Client: The target is a phosphotransferase from Acinetobacter, possibly just one domain of it: MHAALKDFKLERAFVRDHAYWYNVAQEIKPSLNAADKVLLGKLLGLYEALTAVYPDRPRGFIHSDLFRDNTLFEGDQLKGILDFYELNKDEFLFDIAITLNDFCTNYPEVTLNAEKANAFLKAYETVRPLTEDEKSCLELYLAMAAGRFWMMRLQVAQKNAAEGRTGEDILQKNPEEMRNMLIERLKFVTA

The starting minibinder is: SDDEFYFAINLLRYLYLLRVISSKRFKNFSEERKKRIKSIFNRLEELFKKNGVDVEELKKKFLS

Predicted starting complex, target first:
């Protein structure tokens, strides 16, 4: 089984932050129960499938003002800017998905409030219209955003436990909320 | 194990792309997009065949 499966690595023409989340998934996977391993695999499999089908997802800087005044770059400065660009570059759709999950979610059930989400999206599109591919991936990106926070909270919890920081006095966010949100968002990811 | 994890991811990716290729929406995609999707699908299919997977049986089971 193990030797026969070693060639199933995902092909990666990736930006760096995508590879980062796969590494996080590998780090936390040994501590997951069977159901959570299936959940994580489902998320990542759908992510790979849909992003391959719908590639037109614009990217930009979260803190990009540093580059606006640097039109006079030379040699090594240009290389430094491109390296920085790759480190801070992310798809706008992730920023939208994080915002929707944060501000347009019904609590405690963590379901998406469709009316609030649609209102936000209409307002957002007055500034930047979404591509058709972005619209097709929105539900996936809501799920992936929740999944990223779920994985990050699990990683923090594992690190605290490994270093003996546990109990009531530890300030760490609850992974279960993001896990439940991931499950709810996956219900709307269609073929 | 890591190999099982990546196998599960690639299996879902393969089956999803199979469904897309078989769909009416695929016919409406640009030729460039169709070509890229088929290229990924064919590479996954070759990977499965190389590792002893009966892809024709798998496709029959999934599409039934």
């Amino acid at each position: 089984m193990h030797a026969a499966l070693k060639d199933f690595k995902l092909e990666r023409a990736f930006v760096r932050d995508h590879a980062y989340w796969y590494n996080v998934a590998q780090e936390i996977k040994p501590s997951l129960n069977a159901a959570d391993k299936v959940l994580l695999g489902k998320l990542l499999g759908l992510y790979e499938a849909l992003t391959a089908v719908y590639p037109d997802r614009p990217r930009g800087f979260i803190h990009s003002d540093l580059f606006r005044d640097n039109t006079l770059f030379e040699g090594d400065q240009l290389k430094g800017i491109l390296d920085f660009y790759e480190l801070n570059k992310d798809e706008f759709l992730f920023d939208i998905a994080i915002t929707l999950n944060d501000f347009c979610t019904n609590y405690p059930e963590v379901t998406l409030n469709a009316e609030k989400a649609n209102a936000f999206l209409k307002a957002y599109e007055t500034v930047r219209p979404l591509t058709e591919d972005e619209k097709s991936c929105l539900e996936l990106y809501l799920a992936m955003a929740a999944g990223r926070f779920w994985m990050m909270r699990l990683q923090v919890a594992q690190k605290n436990a490994a270093e003996g920081r546990t109990g009531e006095d530890i300030l760490q966010k609850n992974p279960e909320e993001m896990r439940n949100m991931l499950i709810e968002r996956l219900k709307f990811v269609t073929a | 194990s890591d190999d099982e994890f990546y196998f599960a991811i690639n299996l879902l990716r393969y089956l999803y792309l199979l469904r897309v290729i078989s769909s009416k929406r695929f016919k409406n995609f640009s030729e460039e997009r169709k070509k890229r999707i088929k290229s990924i699908f064919n590479r996954l299919e070759e990977l499965f065949k190389k590792n002893g997977v009966d892809v024709e049986e798998l496709k029959k089971k999934f599409l039934s």

Consultant: None of these binders has been made or tested, so every structure and binding effect here is a prediction.

Client: What does F29Y do to the starting binder?

Consultant: Binder F29 sits in a loop and rests against target V53 and Y54. With tyrosine there, the candidate is expected to be a weaker binder, and the model cannot place it reliably. The added hydroxyl may be poorly accommodated against these largely nonpolar side chains. The starting design remains the running best.

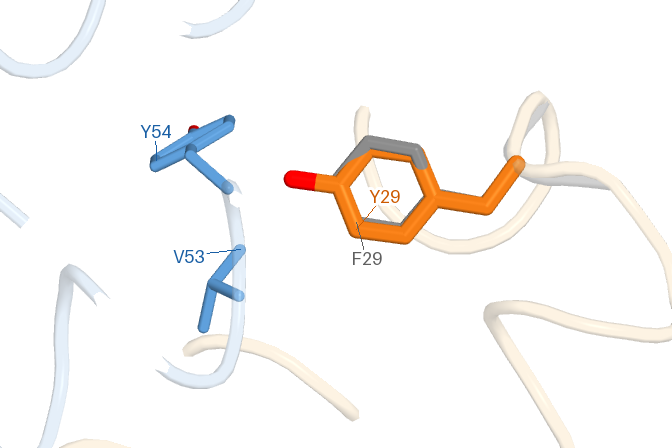
F29Y is overlaid on the earlier pose by target V53 and Y54, with the old side chain gray, the new one orange and the target's residues blue. Each close-up shows one of several predicted models, with close polar atoms joined by dashes; only those that persist from model to model count as bonds in the text.

Client: What about D3S?

Consultant: Binder D3 lies in the loop before helix 1 and has no consistent partner on the target. The predicted effect is negative, and the candidate's placement becomes uncertain. Serine removes a negative charge, but the contacts do not explain the result. D3 stays.

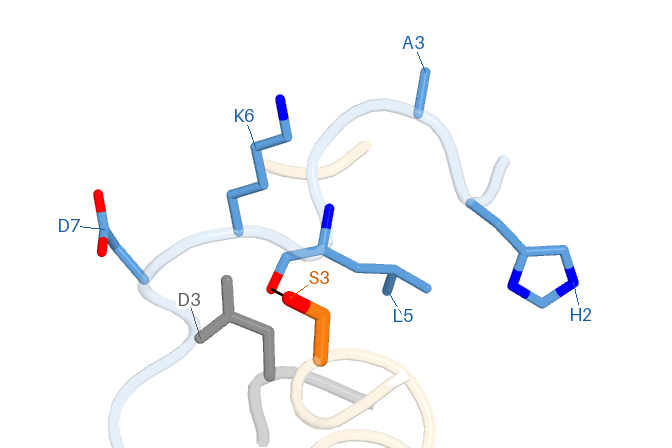
D3S is shown with target H2, A3, L5, K6 and D7.

Client: How does Y6D fare?

Consultant: Binder Y6, on helix 1, leans on target Y22. This candidate is far more likely to bind, by the model, and becomes the running best. D6 forms a salt bridge with target R12, hydrogen-bonds to Y22 and touches K9. Elsewhere, binder I9 reaches target R12 and binder N10 meets target F8, while binder Y16 loses touch with target A49 and L50. A small acid probably suits these basic and hydrogen-bonding neighbors better than a bulky ring does.

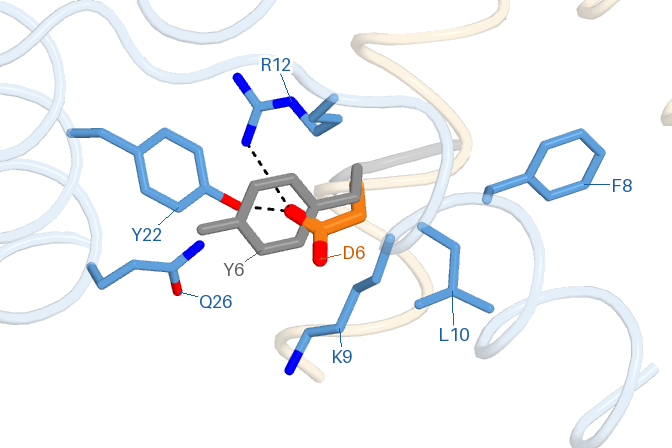
Y6D is shown among target F8, K9, L10, R12, Y22 and Q26.

Client: With D6 in place, what does I9Y do?

Consultant: Binder I9, a turn further along helix 1, contacts target R12 and L44. The predicted effect is large and positive, so Y9 joins D6 in the running best. The pose shifts, and the tyrosine lies against target H18, Y22, G41, L44, G45 and E48. Binder E4, F5 and A8 pick up target A34, A25 and V38 respectively, while the salt bridge from binder D2 to target K29 disappears. Glycines have no side chain, so target G41 and G45 probably leave a hollow that a broad ring fills better than isoleucine.

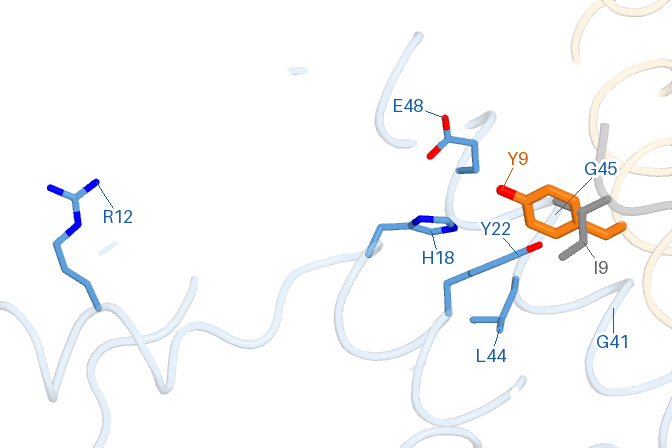
I9Y is shown with target R12, H18, Y22, G41, L44, G45 and E48.

Client: And Y14F?

Consultant: Binder Y14 is on helix 1 but makes no lasting contact with the target. The candidate is expected to bind about as well as the running best. F14 also stays clear of the target, so the hydroxyl seems to matter little to the interface. The edit is not kept.

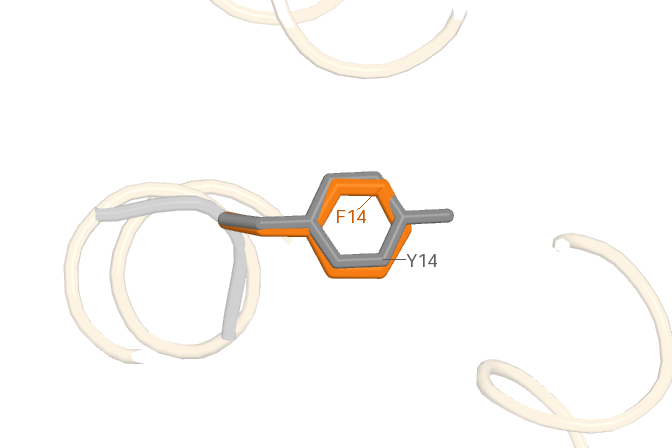
Y14F is shown with no target residue near enough to draw.

Client: What happens with D3E/F5D/R36V/I40M?

Consultant: Binder D3 has no regular partner, while F5, on helix 1, nestles among target Y22, A25, K29, K37, L40, G41 and L44. On binder helix 3, R36 hydrogen-bonds to the backbone of target A52, and I40 only grazes that residue. The candidate is expected to be a much weaker binder, with no dependable pose, and is set aside. Putting a charge into the largely nonpolar site around binder F5 could be costly, and valine cannot make the arginine's hydrogen bond. With the edits made together, though, none can be singled out.

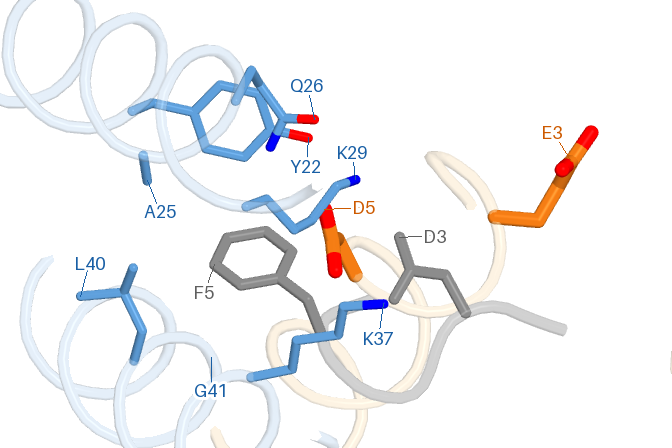
F5D and D3E are overlaid on the earlier pose beside target Y22, A25, Q26, K29, K37, L40 and G41.

Client: What does the model make of R25I?

Consultant: Binder R25, on helix 2, lies against target Y54 and hydrogen-bonds to both that residue and the backbone of A191. By the model, the candidate is less likely to bind. I25 has no stable contact with the target, and binder Y9 loses target H18. Isoleucine is shorter and its side chain cannot donate hydrogen bonds, which probably accounts for the loss. R25 is retained.

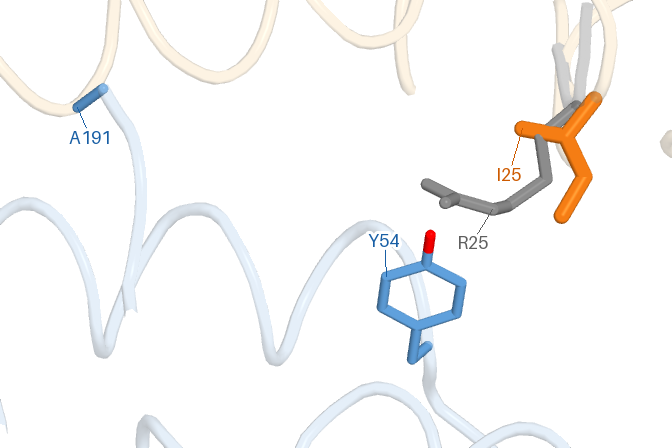
R25I is shown beside target Y54 and A191.

Client: How about Y9D?

Consultant: Binder Y9 spans target H18, Y22, G41, L44, G45 and E48. The predicted effect is strongly negative, and the model finds no convincing placement. Aspartate would likely leave the hollow unfilled and bring a negative charge near target E48. That fits tyrosine also outdoing the smaller isoleucine here. The running best keeps Y9.

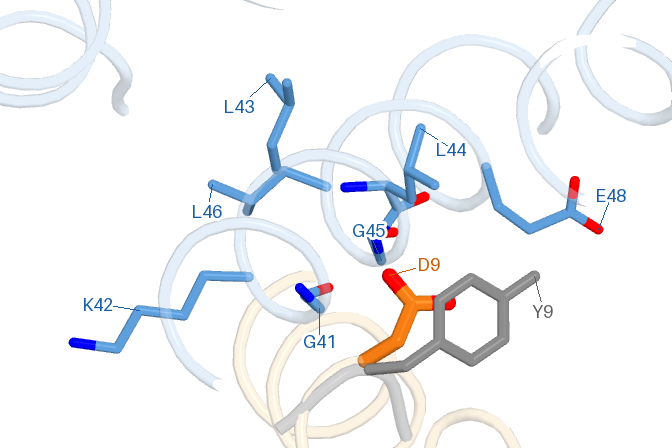
Y9D is overlaid on the earlier pose along target G41, K42, L43, L44, G45, L46 and E48.

Client: What comes of V55T?

Consultant: Binder V55 belongs to helix 4 and does not engage the target. The predicted effect is neutral. Threonine is similar in shape and finds no partner either, so the interface probably does not sense the added polarity. V55 stays.

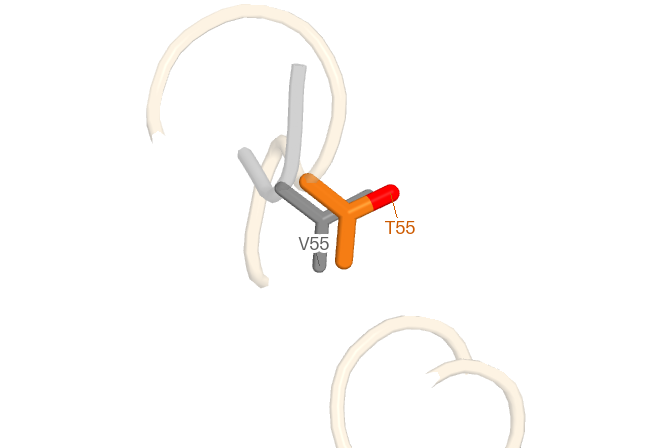
V55T is shown without target residues, as none lies close enough.

Client: And D3Y?

Consultant: Binder D3 still lacks a consistent contact. The candidate is about as likely to bind as the running best, by the model, and is not adopted. Y3 makes no lasting contact, although binder D2 regains its salt bridge with target K29. The charge at binder position 3 looks dispensable here, so its loss alone is a doubtful explanation for the serine result.

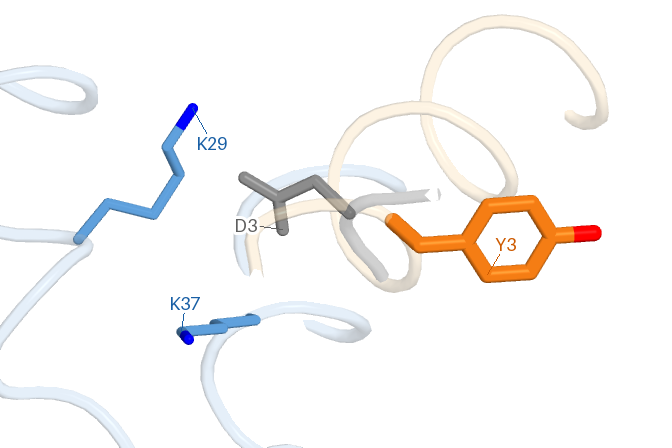
D3Y is shown near target K29 and K37.

Client: What does Y16E do?

Consultant: Binder Y16, on helix 1, covers target L46, A49, L50 and A191. Predicted binding is essentially unchanged. E16 still touches target L46, A49 and L50, perhaps through the nonpolar stem of its side chain. Binder R19 loses target A191, while binder D6 gains a salt bridge to target K29 and binder R25 a hydrogen bond to target S136. These changes may offset one another. The running best keeps Y16, though the ring appears optional.

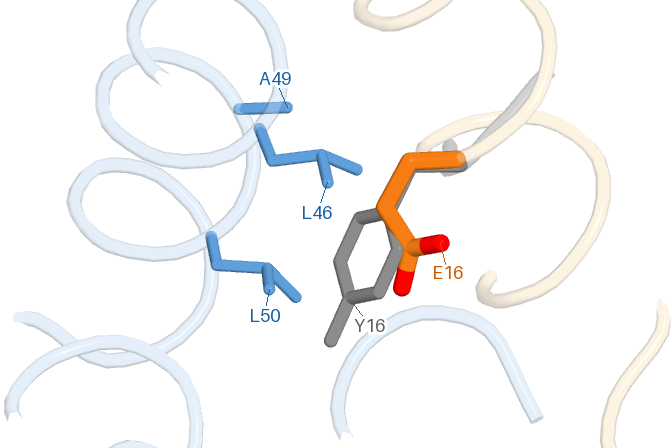
Y16E is shown by target L46, A49 and L50, with the old binder overlaid on the new pose.

Client: How does F5L/A8S/L12A/R13Q fare?

Consultant: All are on binder helix 1. F5 sits among target Y22, A25, K29, K37, L40, G41 and L44, and A8 meets target V38 and G41. Binder L12 touches target K42 and L46, and binder R13 lies along target G45 and E48. The candidate is expected to be a stronger binder, and becomes the running best with all these edits.

L5 keeps target K29, K37, L40 and G41. S8 holds the alanine's contacts and adds hydrogen bonds to the backbone of target V38 and K42. A12 adds target G45, and Q13 adds target A49. Binder D6 now hydrogen-bonds to target Y22 and Q26, while binder Y9 loses target H18 and binder V20 loses target V53. Smaller side chains may let the helix settle more snugly, but the gain belongs to the set as a whole.

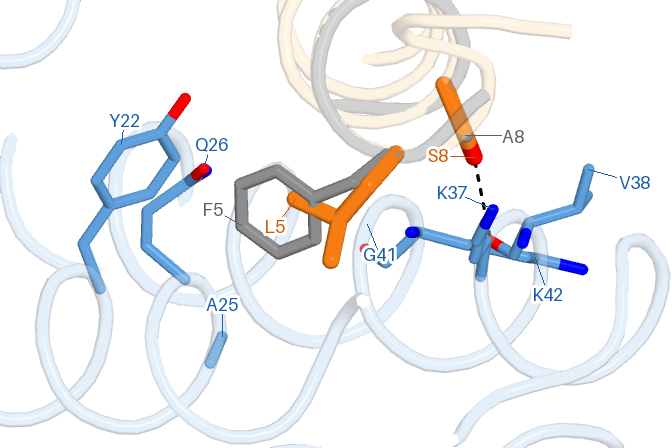
F5L and A8S are shown with target Y22, A25, Q26, K37, V38, G41 and K42, with the old binder overlaid on the new pose.

Client: On that background, what about D3W?

Consultant: Binder D3 now forms a salt bridge with target K29. The predicted effect is negligible. W3 finds no regular partner and binder S8 loses its hydrogen bonds to the target backbone, while the backbone of binder S1 gains one to target K37. The salt bridge seems expendable, but the edit offers no advantage and is left out.

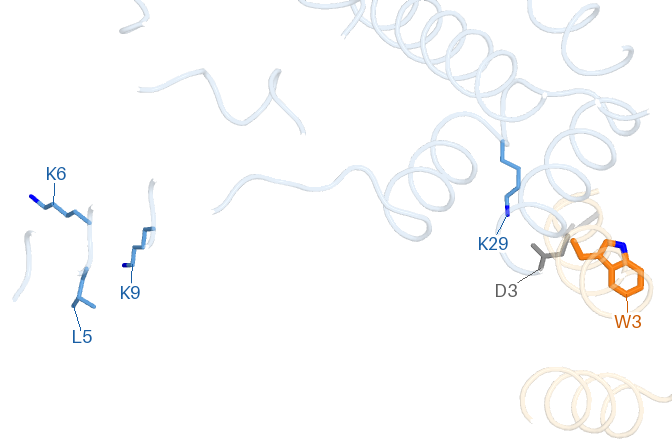
D3W is shown with target L5, K6, K9 and K29.

Client: What is the prediction for L47Y?

Consultant: Binder L47, on helix 3, has no persistent contact with the target. The candidate is expected to be neither a stronger nor a weaker binder. Y47 makes no lasting contact either, so the ring presumably has nothing to grip. L47 stays.

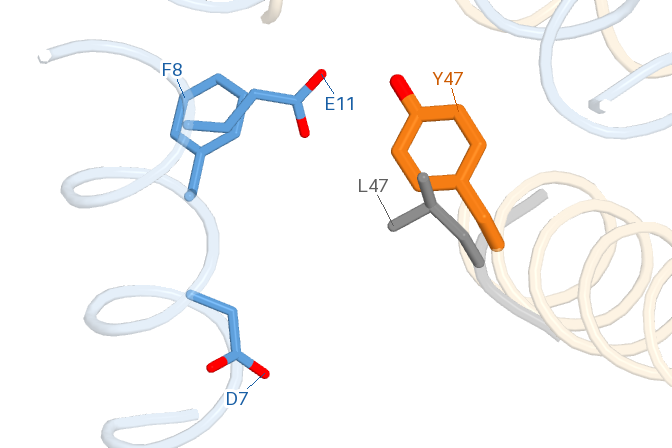
L47Y is shown near target D7, F8 and E11.

Client: And L47K?

Consultant: This replaces the same unengaged leucine with a positive charge. By the model, the likelihood of binding is about the same. Target D7 and E11 are in the vicinity, but K47 forms no stable pair with either. Having opposite charges nearby is apparently not enough, and the edit is dropped.

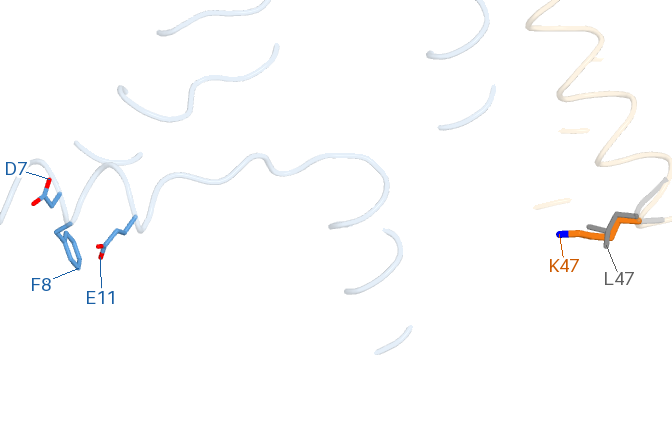
L47K is shown near target D7, F8 and E11.

Client: What does S8V do?

Consultant: Binder S8 rests on target V38 and G41 and hydrogen-bonds to the backbone of V38 and K42. There is no appreciable predicted effect. V8 gives up those bonds but fits against target V38, G41 and K42, while binder E4 loses target K37. Nonpolar contact may make up for the missing hydroxyl. The running best keeps S8.

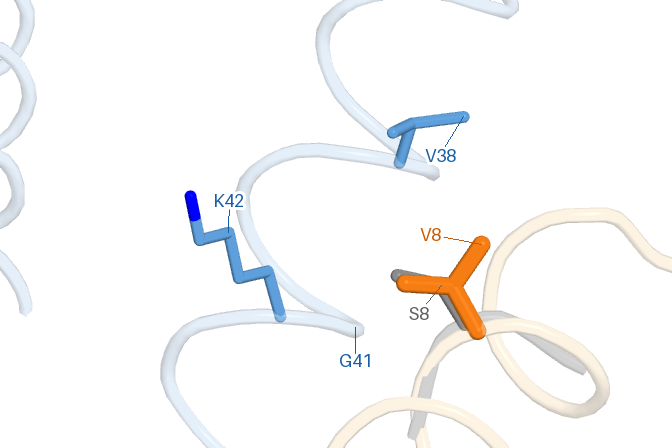
S8V is shown against target V38, G41 and K42.

Client: Which design comes out best overall?

Consultant: The one carrying F5L/Y6D/A8S/I9Y/L12A/R13Q. It is expected to be a much stronger binder than the start, and its interface is modelled with confidence. Its sequence is: SDDELDFSYNLAQYLYLLRVISSKRFKNFSEERKKRIKSIFNRLEELFKKNGVDVEELKKKFLS

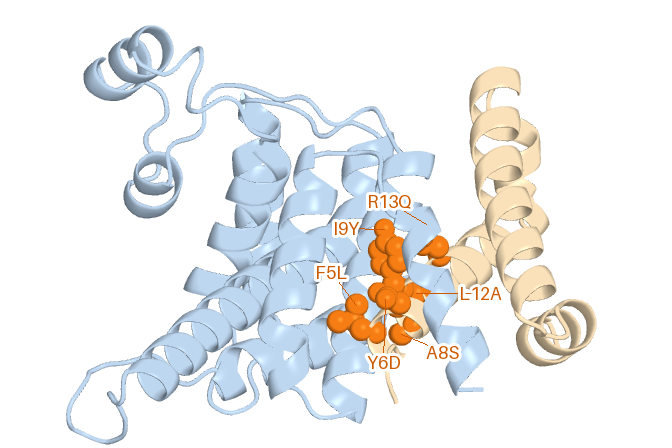
The final complex is shown with the target pale blue, the binder pale orange and the side chains that differ from the start as orange spheres.

Client: What does this target want from a binder?

Consultant: The predictions favor a helix laid along the target helix that runs from K37 to V53. The clearest preferences are an aromatic ring at binder position 9, over target G41, L44 and G45, and a small acid at binder position 6, which ends up hydrogen-bonded to target Y22 and Q26. Around them, the model favors a nonpolar binder L5 together with compact S8 and A12 and neutral Q13, though valine serves equally at position 8.

Further along, the predictions favor keeping binder R25 for its hydrogen bonds to target Y54 and A191, and binder F29 against target V53 and Y54. Binder R33 and R36 add polar contacts with target D133 and A52, but their separate worth is unknown. Binder position 16 accepts tyrosine or glutamate, and the edits at 14, 47 and 55 make little predicted difference.

The model argues against aspartate at binder position 9, isoleucine at 25, tyrosine at 29 and, for unclear reasons, serine at 3 in the starting design. An acid at binder position 5 is also suspect, though it appears only alongside other edits.